Scientist: The target is the omega subunit of DNA-directed RNA polymerase from Bacilli. The site is a mostly helical surface where hydrophobic side chains lie among polar and charged ones.

Target sequence: MLLYPSVDKLLDKIDSRYSLIALSSKRAHELDAGAKPLLDHYKSQKSVGKALEEIAAGVLKIDPKAKDFE

Starting minibinder, 83 residues: PDAIDEAIRLGLDLLGLEPLAEDVIAAAKRDPNKLRKLLKLFIIGAEVQLREADEDDHDEIRRIKRARRKLKAALAEVEAAAQ

In silico complex, binder last:
């Protein structure tokens, strides 16, 4: 199964462009540091791509804690 | 002529989100605090990608390093203007 996150699919899951950027960057950092993956397999080998795949799959959402950065 | 615009485009390109460039640039012009936070987020992403880059893919490494350099310069300009 190949998940290729398009911008349109990502925006279906996240309403804010800022939050999309923040979540992808922060989640990529967490994955790079060894955090538990939320998907069984990924198309991307890189943490940023993995983060985007998690967002597109709907397993990551804007967290109320993440909004505190605003 | 706009170093901030270029930095934002480069940051989005690193995330694969370049189609958002016009919207993100417009939003950043309205809110210097969000611009500063955005640039910091792009730098975090660039550092992760640089650490993960294939050591043999010199073009990718050079692209990431250039983006990081431009992002850091833009952040420094934004922070200096706020002082």

Colleague: All the structures and outcomes we discuss are computed predictions, not laboratory measurements. The binder meets the site with its first three helices. Each design is built on and compared with the current lead, initially this starting sequence.

Scientist: What does p.Leu20Phe do in binder helix 2?

Colleague: It gives a large predicted loss. Leucine rests against target Val7 and Arg17, whereas the variant cannot be placed reliably. The rigid ring may fit poorly there.

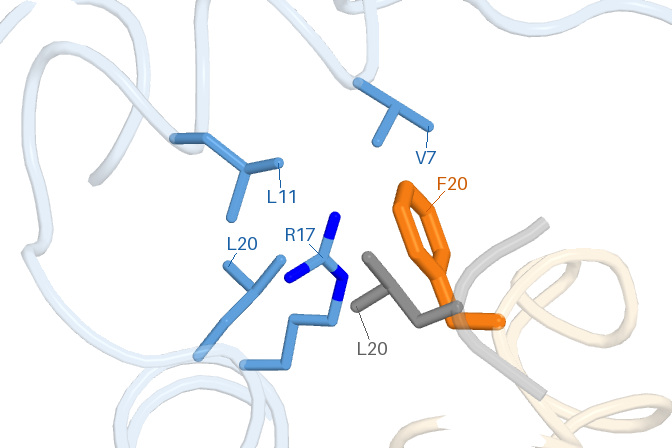
The p.Leu20Phe swap, old side chain gray and new orange, with target Val7, Leu11, Arg17 and Leu20 in blue. Each close-up shows one of several predicted models, with close polar atoms joined by dashes; the text follows the consensus of the predictions, so the two can differ.

Scientist: And p.Leu41Ala/p.Arg51Met, in helix 3?

Colleague: Predicted binding is much weaker. Leu41 lay against target Tyr18, Ala22, Ser25 and Lys26, and Arg51 formed a salt bridge with target Asp32. The variant has no dependable pose, and either lost bulk or lost charge could be responsible.

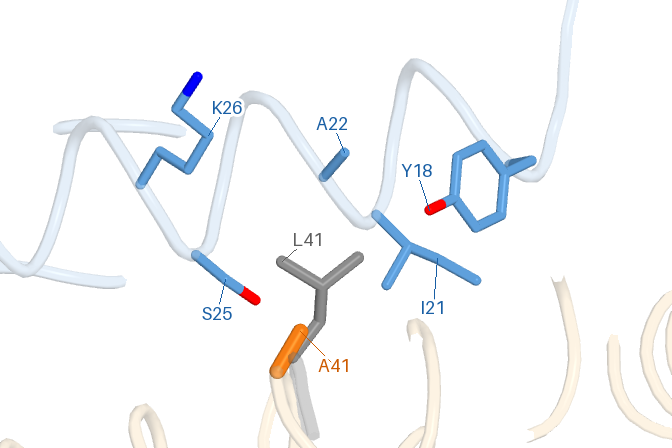
The p.Leu41Ala swap, overlaid on the earlier pose, with target Tyr18, Ile21, Ala22, Ser25 and Lys26.

Scientist: What about p.Val48Thr, on the same helix?

Colleague: The modelled interaction gets weaker. Valine touched target His29 and Asp32. Threonine is similar in size, so its polarity may be the cost, although its placement is uncertain.

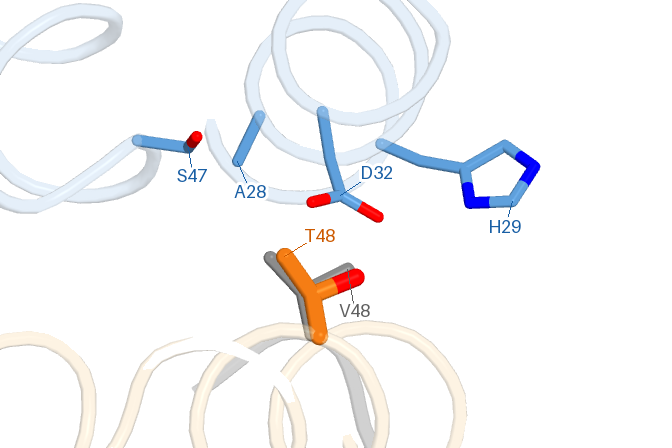
The p.Val48Thr swap beside target Ala28, His29, Asp32 and Ser47.

Scientist: How does p.Ala27Glu fare in helix 2?

Colleague: It is a predicted gain and becomes the current lead. Neither residue touches the target consistently here, so the contacts don't explain why.

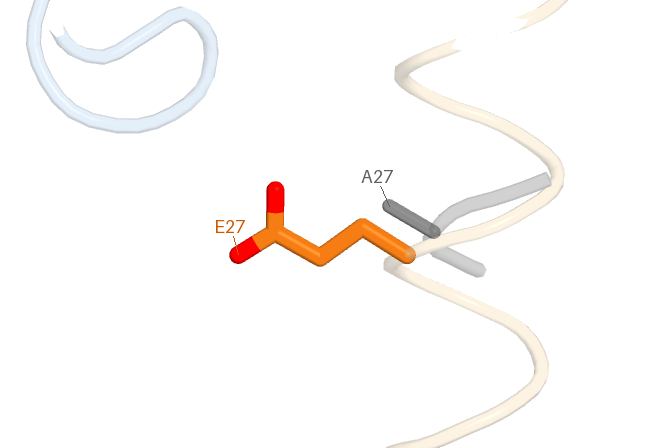
The p.Ala27Glu swap, with no target residue near enough to draw.

Scientist: What comes of p.Leu41His in helix 3?

Colleague: Predicted binding is stronger, and the swap is kept. Leucine touched target Tyr18, Ala22, Ser25 and Phe69. Histidine stays against Tyr18 and Ala22 and makes a backbone hydrogen bond to Ser25, while binder Lys37 reaches target Glu70. A polar ring may suit this partly polar patch.

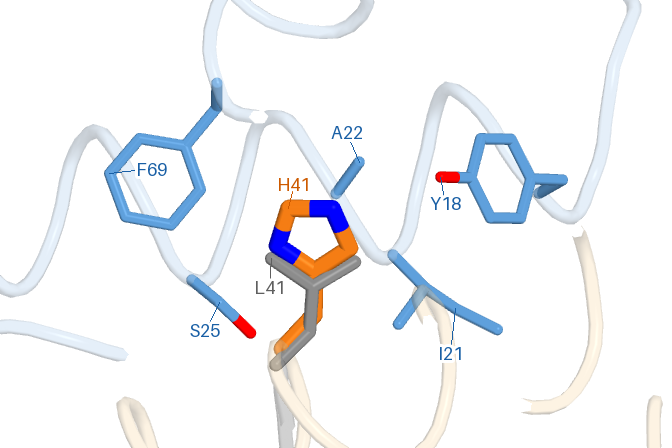
The p.Leu41His swap among target Tyr18, Ile21, Ala22, Ser25 and Phe69.

Scientist: And p.Ala53Leu, in the loop after helix 3?

Colleague: The prediction is essentially unchanged, so alanine stays. Both residues only graze target Lys46, and added packing elsewhere brings no evident benefit.

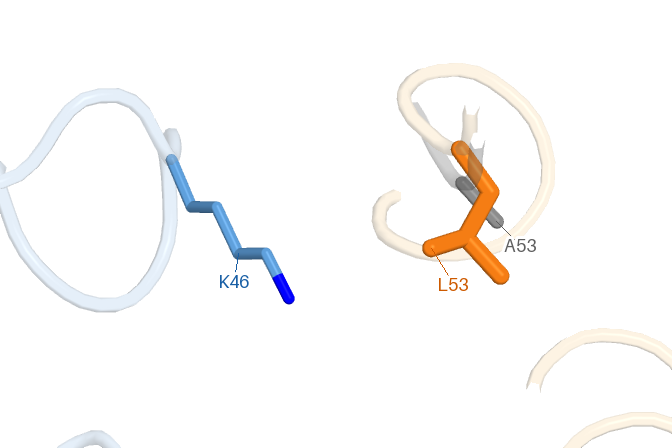
The p.Ala53Leu swap near target Lys46.

Scientist: What happens with p.Asp23Glu in helix 2?

Colleague: Modelled binding holds level, and aspartate remains. Either acid forms a salt bridge with target Arg17, suggesting that the charge matters more than glutamate's extra packing.

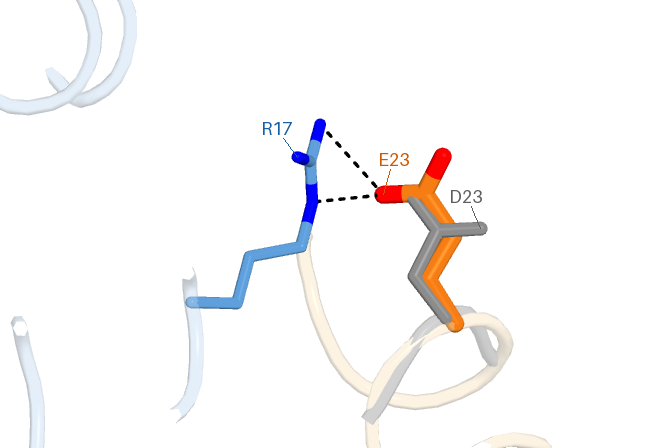
The p.Asp23Glu swap beside target Arg17.

Scientist: And next door, p.Val24Leu?

Colleague: The modelled interaction gets stronger, making this the current lead. Valine touched target Arg17 and Ile21, while leucine touches Arg17 and Tyr18. Reaching that aromatic ring may help. Binder His41 also settles against target Ser25, though binder Leu17 leaves target Leu20.

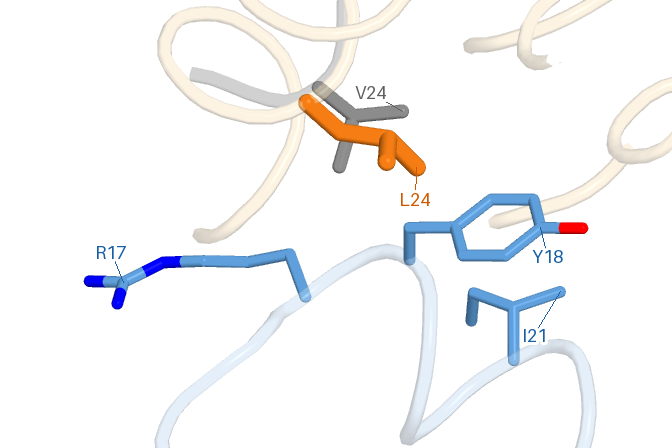
The p.Val24Leu swap with target Arg17, Tyr18 and Ile21.

Scientist: How about p.Leu20Val in helix 2?

Colleague: There is no clear predicted change, so leucine stays. Valine keeps target Arg17 but loses target Val7, which binder Pro19 now touches, perhaps compensating.

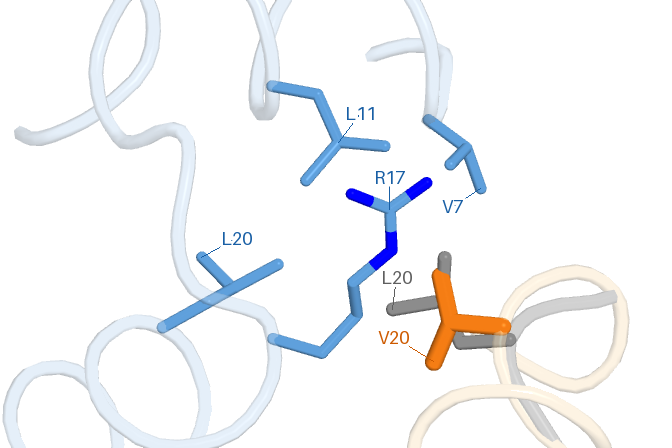
The p.Leu20Val swap with target Val7, Leu11, Arg17 and Leu20.

Scientist: What does p.Leu20Tyr/p.Leu38Val do across helices 2 and 3?

Colleague: The predicted loss is large. Tyrosine retains target Val7 and Arg17, but position 38, previously against target Tyr18 and Ile21, no longer reaches Ile21. Binder Leu24 and His41 also lose Tyr18. The larger ring, the shorter valine or both could be at fault.

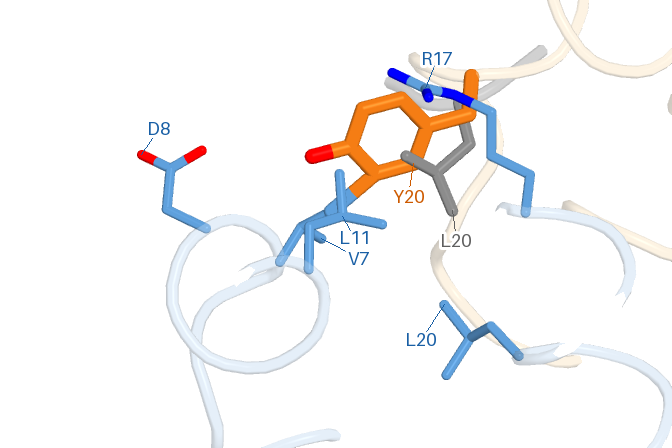
The p.Leu20Tyr swap with target Val7, Asp8, Leu11, Arg17 and Leu20.

Scientist: And p.Val48Asp in helix 3?

Colleague: Predicted binding is weaker. Packing against target Asp32 gives way to a hydrogen bond with target His29. Repulsion between the acids may contribute, but neutral threonine also lost ground, suggesting a preference for a nonpolar side chain.

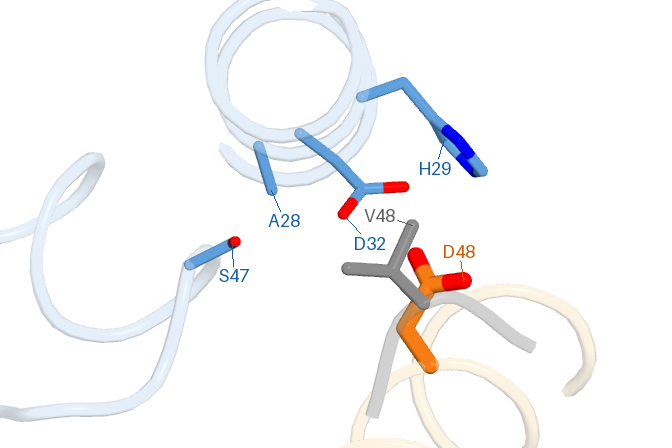
The p.Val48Asp swap beside target Ala28, His29, Asp32 and Ser47.

Scientist: What about p.Leu38Trp, earlier in that helix?

Colleague: The modelled interaction gets far weaker. Like leucine, tryptophan touches target Tyr18 and Ile21, but binder Leu24 loses Tyr18 and binder His41 loses target Ser25. The bulky ring plausibly pushes its neighbours out of place.

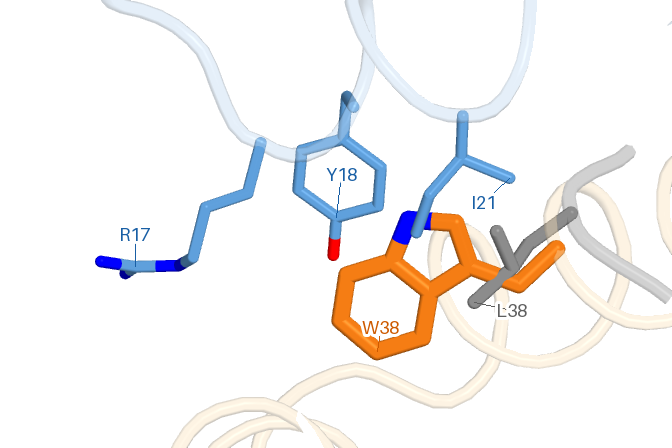
The p.Leu38Trp swap with target Arg17, Tyr18 and Ile21.

Scientist: How does p.Leu15Met/p.Gly45Val fare, in helices 1 and 3?

Colleague: It brings a predicted gain, and both swaps carry forward. Methionine keeps leucine's contact with target Val48 and adds target Ile21. Valine sits against target Ser25 and Val48, which glycine scarcely reached. Binder Gly16 and Glu18 also gain hydrogen bonds to the backbone of target Leu2 and Met1, respectively, although binder Gln49 and Glu52 give up some contact. Better filling of the interface may explain it, but neither swap can be credited alone.

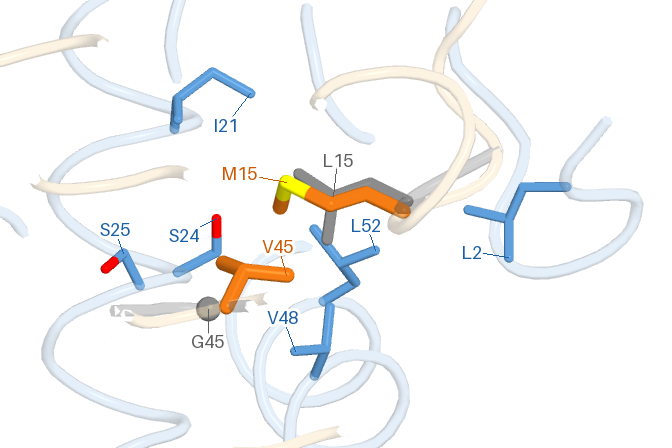
The p.Leu15Met/p.Gly45Val swaps with target Leu2, Ile21, Ser24, Ser25, Val48 and Leu52.

Scientist: What if p.Glu27Ala restores the alanine in helix 2?

Colleague: That is a predicted loss, so glutamate stays. In the current lead it hydrogen-bonds to target Ser16. Alanine instead meets target Tyr18 through packing and a backbone hydrogen bond, while binder Gly16 and Glu18 lose target Leu2 and Met1. Glutamate may help set the binder's position, though its earlier gain came without a steady contact.

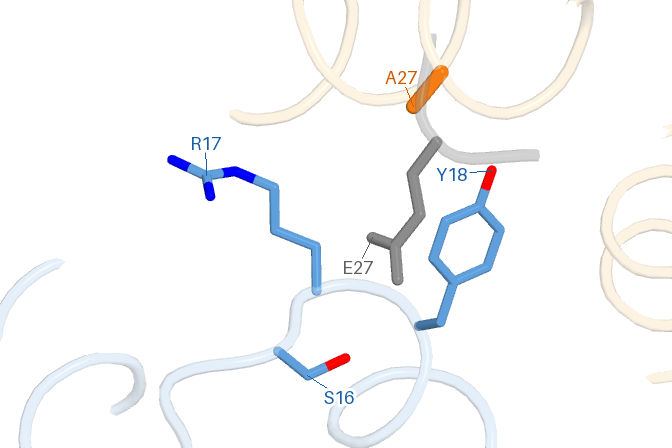
The p.Glu27Ala swap near target Ser16, Arg17 and Tyr18.

Scientist: And p.Arg51His in helix 3?

Colleague: Predicted binding is about the same, and the swap is not kept. The salt bridge to target Asp32 becomes a hydrogen bond with some packing, apparently a fair exchange.

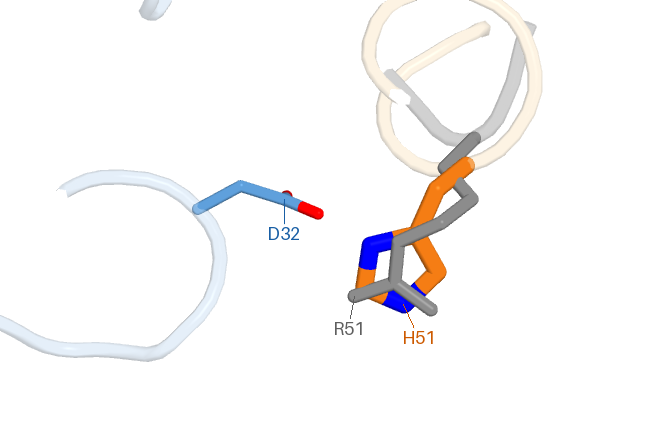
The p.Arg51His swap beside target Asp32.

Scientist: What about p.Arg51Asn?

Colleague: Again the prediction hardly moves, and arginine remains. Neutral asparagine also hydrogen-bonds to target Asp32, so a polar partner seems sufficient.

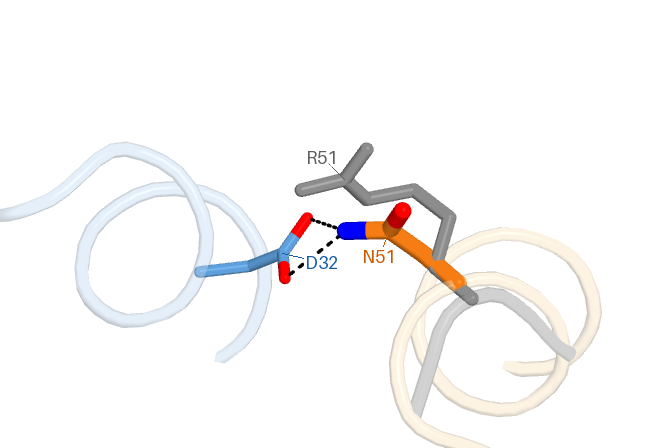
The p.Arg51Asn swap beside target Asp32.

Scientist: What does p.Phe42Met do in the same helix?

Colleague: It leaves the modelled interaction much as it was, so phenylalanine stays. Both rest on target Ile21, suggesting that this hydrophobic contact needs no ring.

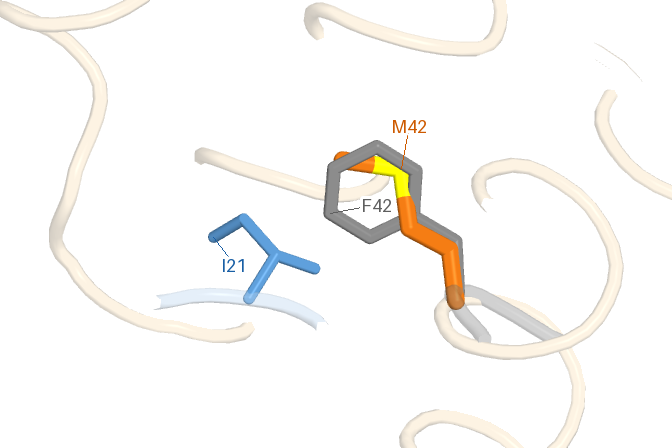
The p.Phe42Met swap beside target Ile21.

Scientist: And p.Leu24Gly/p.Lys34Thr, in helices 2 and 3?

Colleague: Predicted binding is far weaker. Glycine gives up leucine's contacts with target Arg17 and Tyr18, while threonine touches Tyr18 as lysine did. Binder Gly16 and Glu18 also lose the target's N-terminus. Glycine could leave a gap and loosen the helix, but its effect is not separated from threonine's.

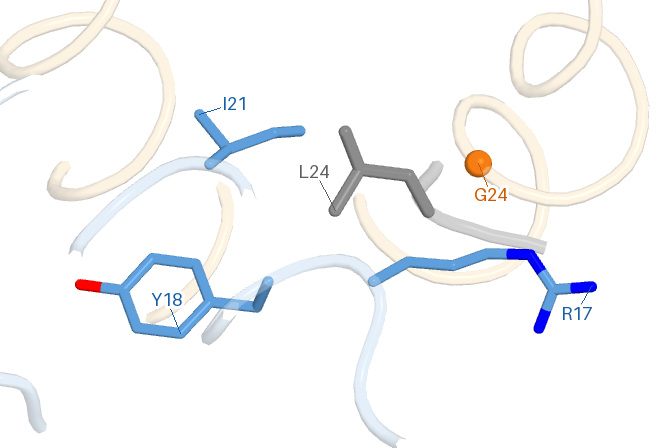
The p.Leu24Gly swap with target Arg17, Tyr18 and Ile21.

Scientist: Which design ranks highest overall?

Colleague: The one carrying p.Leu15Met/p.Val24Leu/p.Ala27Glu/p.Leu41His/p.Gly45Val. Its predicted binding is much stronger than the starting design's, and its interface is modelled with confidence.

Final sequence: PDAIDEAIRLGLDLMGLEPLAEDLIAEAKRDPNKLRKLLKHFIIVAEVQLREADEDDHDEIRRIKRARRKLKAALAEVEAAAQ

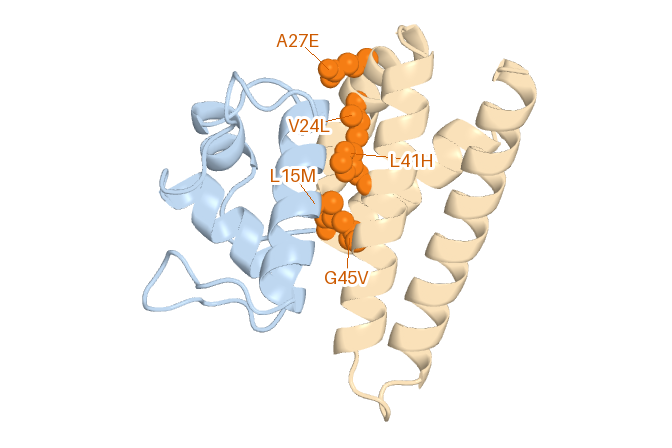
The whole final complex, target pale blue and binder pale orange, with side chains that differ from the start as orange spheres.

Scientist: So what does this target want from a binder?

Colleague: The predictions favor a closely fitted hydrophobic centre. Binder Leu24 and Leu38 cover target Tyr18, while Leu38 and either phenylalanine or methionine at 42 meet target Ile21. Binder Met15 and Val45, favored as a pair, cover target Val48. Histidine suits binder position 41 beside target Ser25, leucine or valine suits 20, and valine suits 48.

Around that centre, they favor polar partners: an acid at binder position 23 for target Arg17, glutamate at 27 near target Ser16, and arginine, histidine or asparagine at 51 for target Asp32.

They argue against phenylalanine at binder position 20, tryptophan at 38, and threonine or aspartate at 48. Tyrosine at 20, methionine at 51, threonine at 34 and smaller side chains at 24, 38 or 41 also warrant caution, though that evidence comes mostly from paired swaps.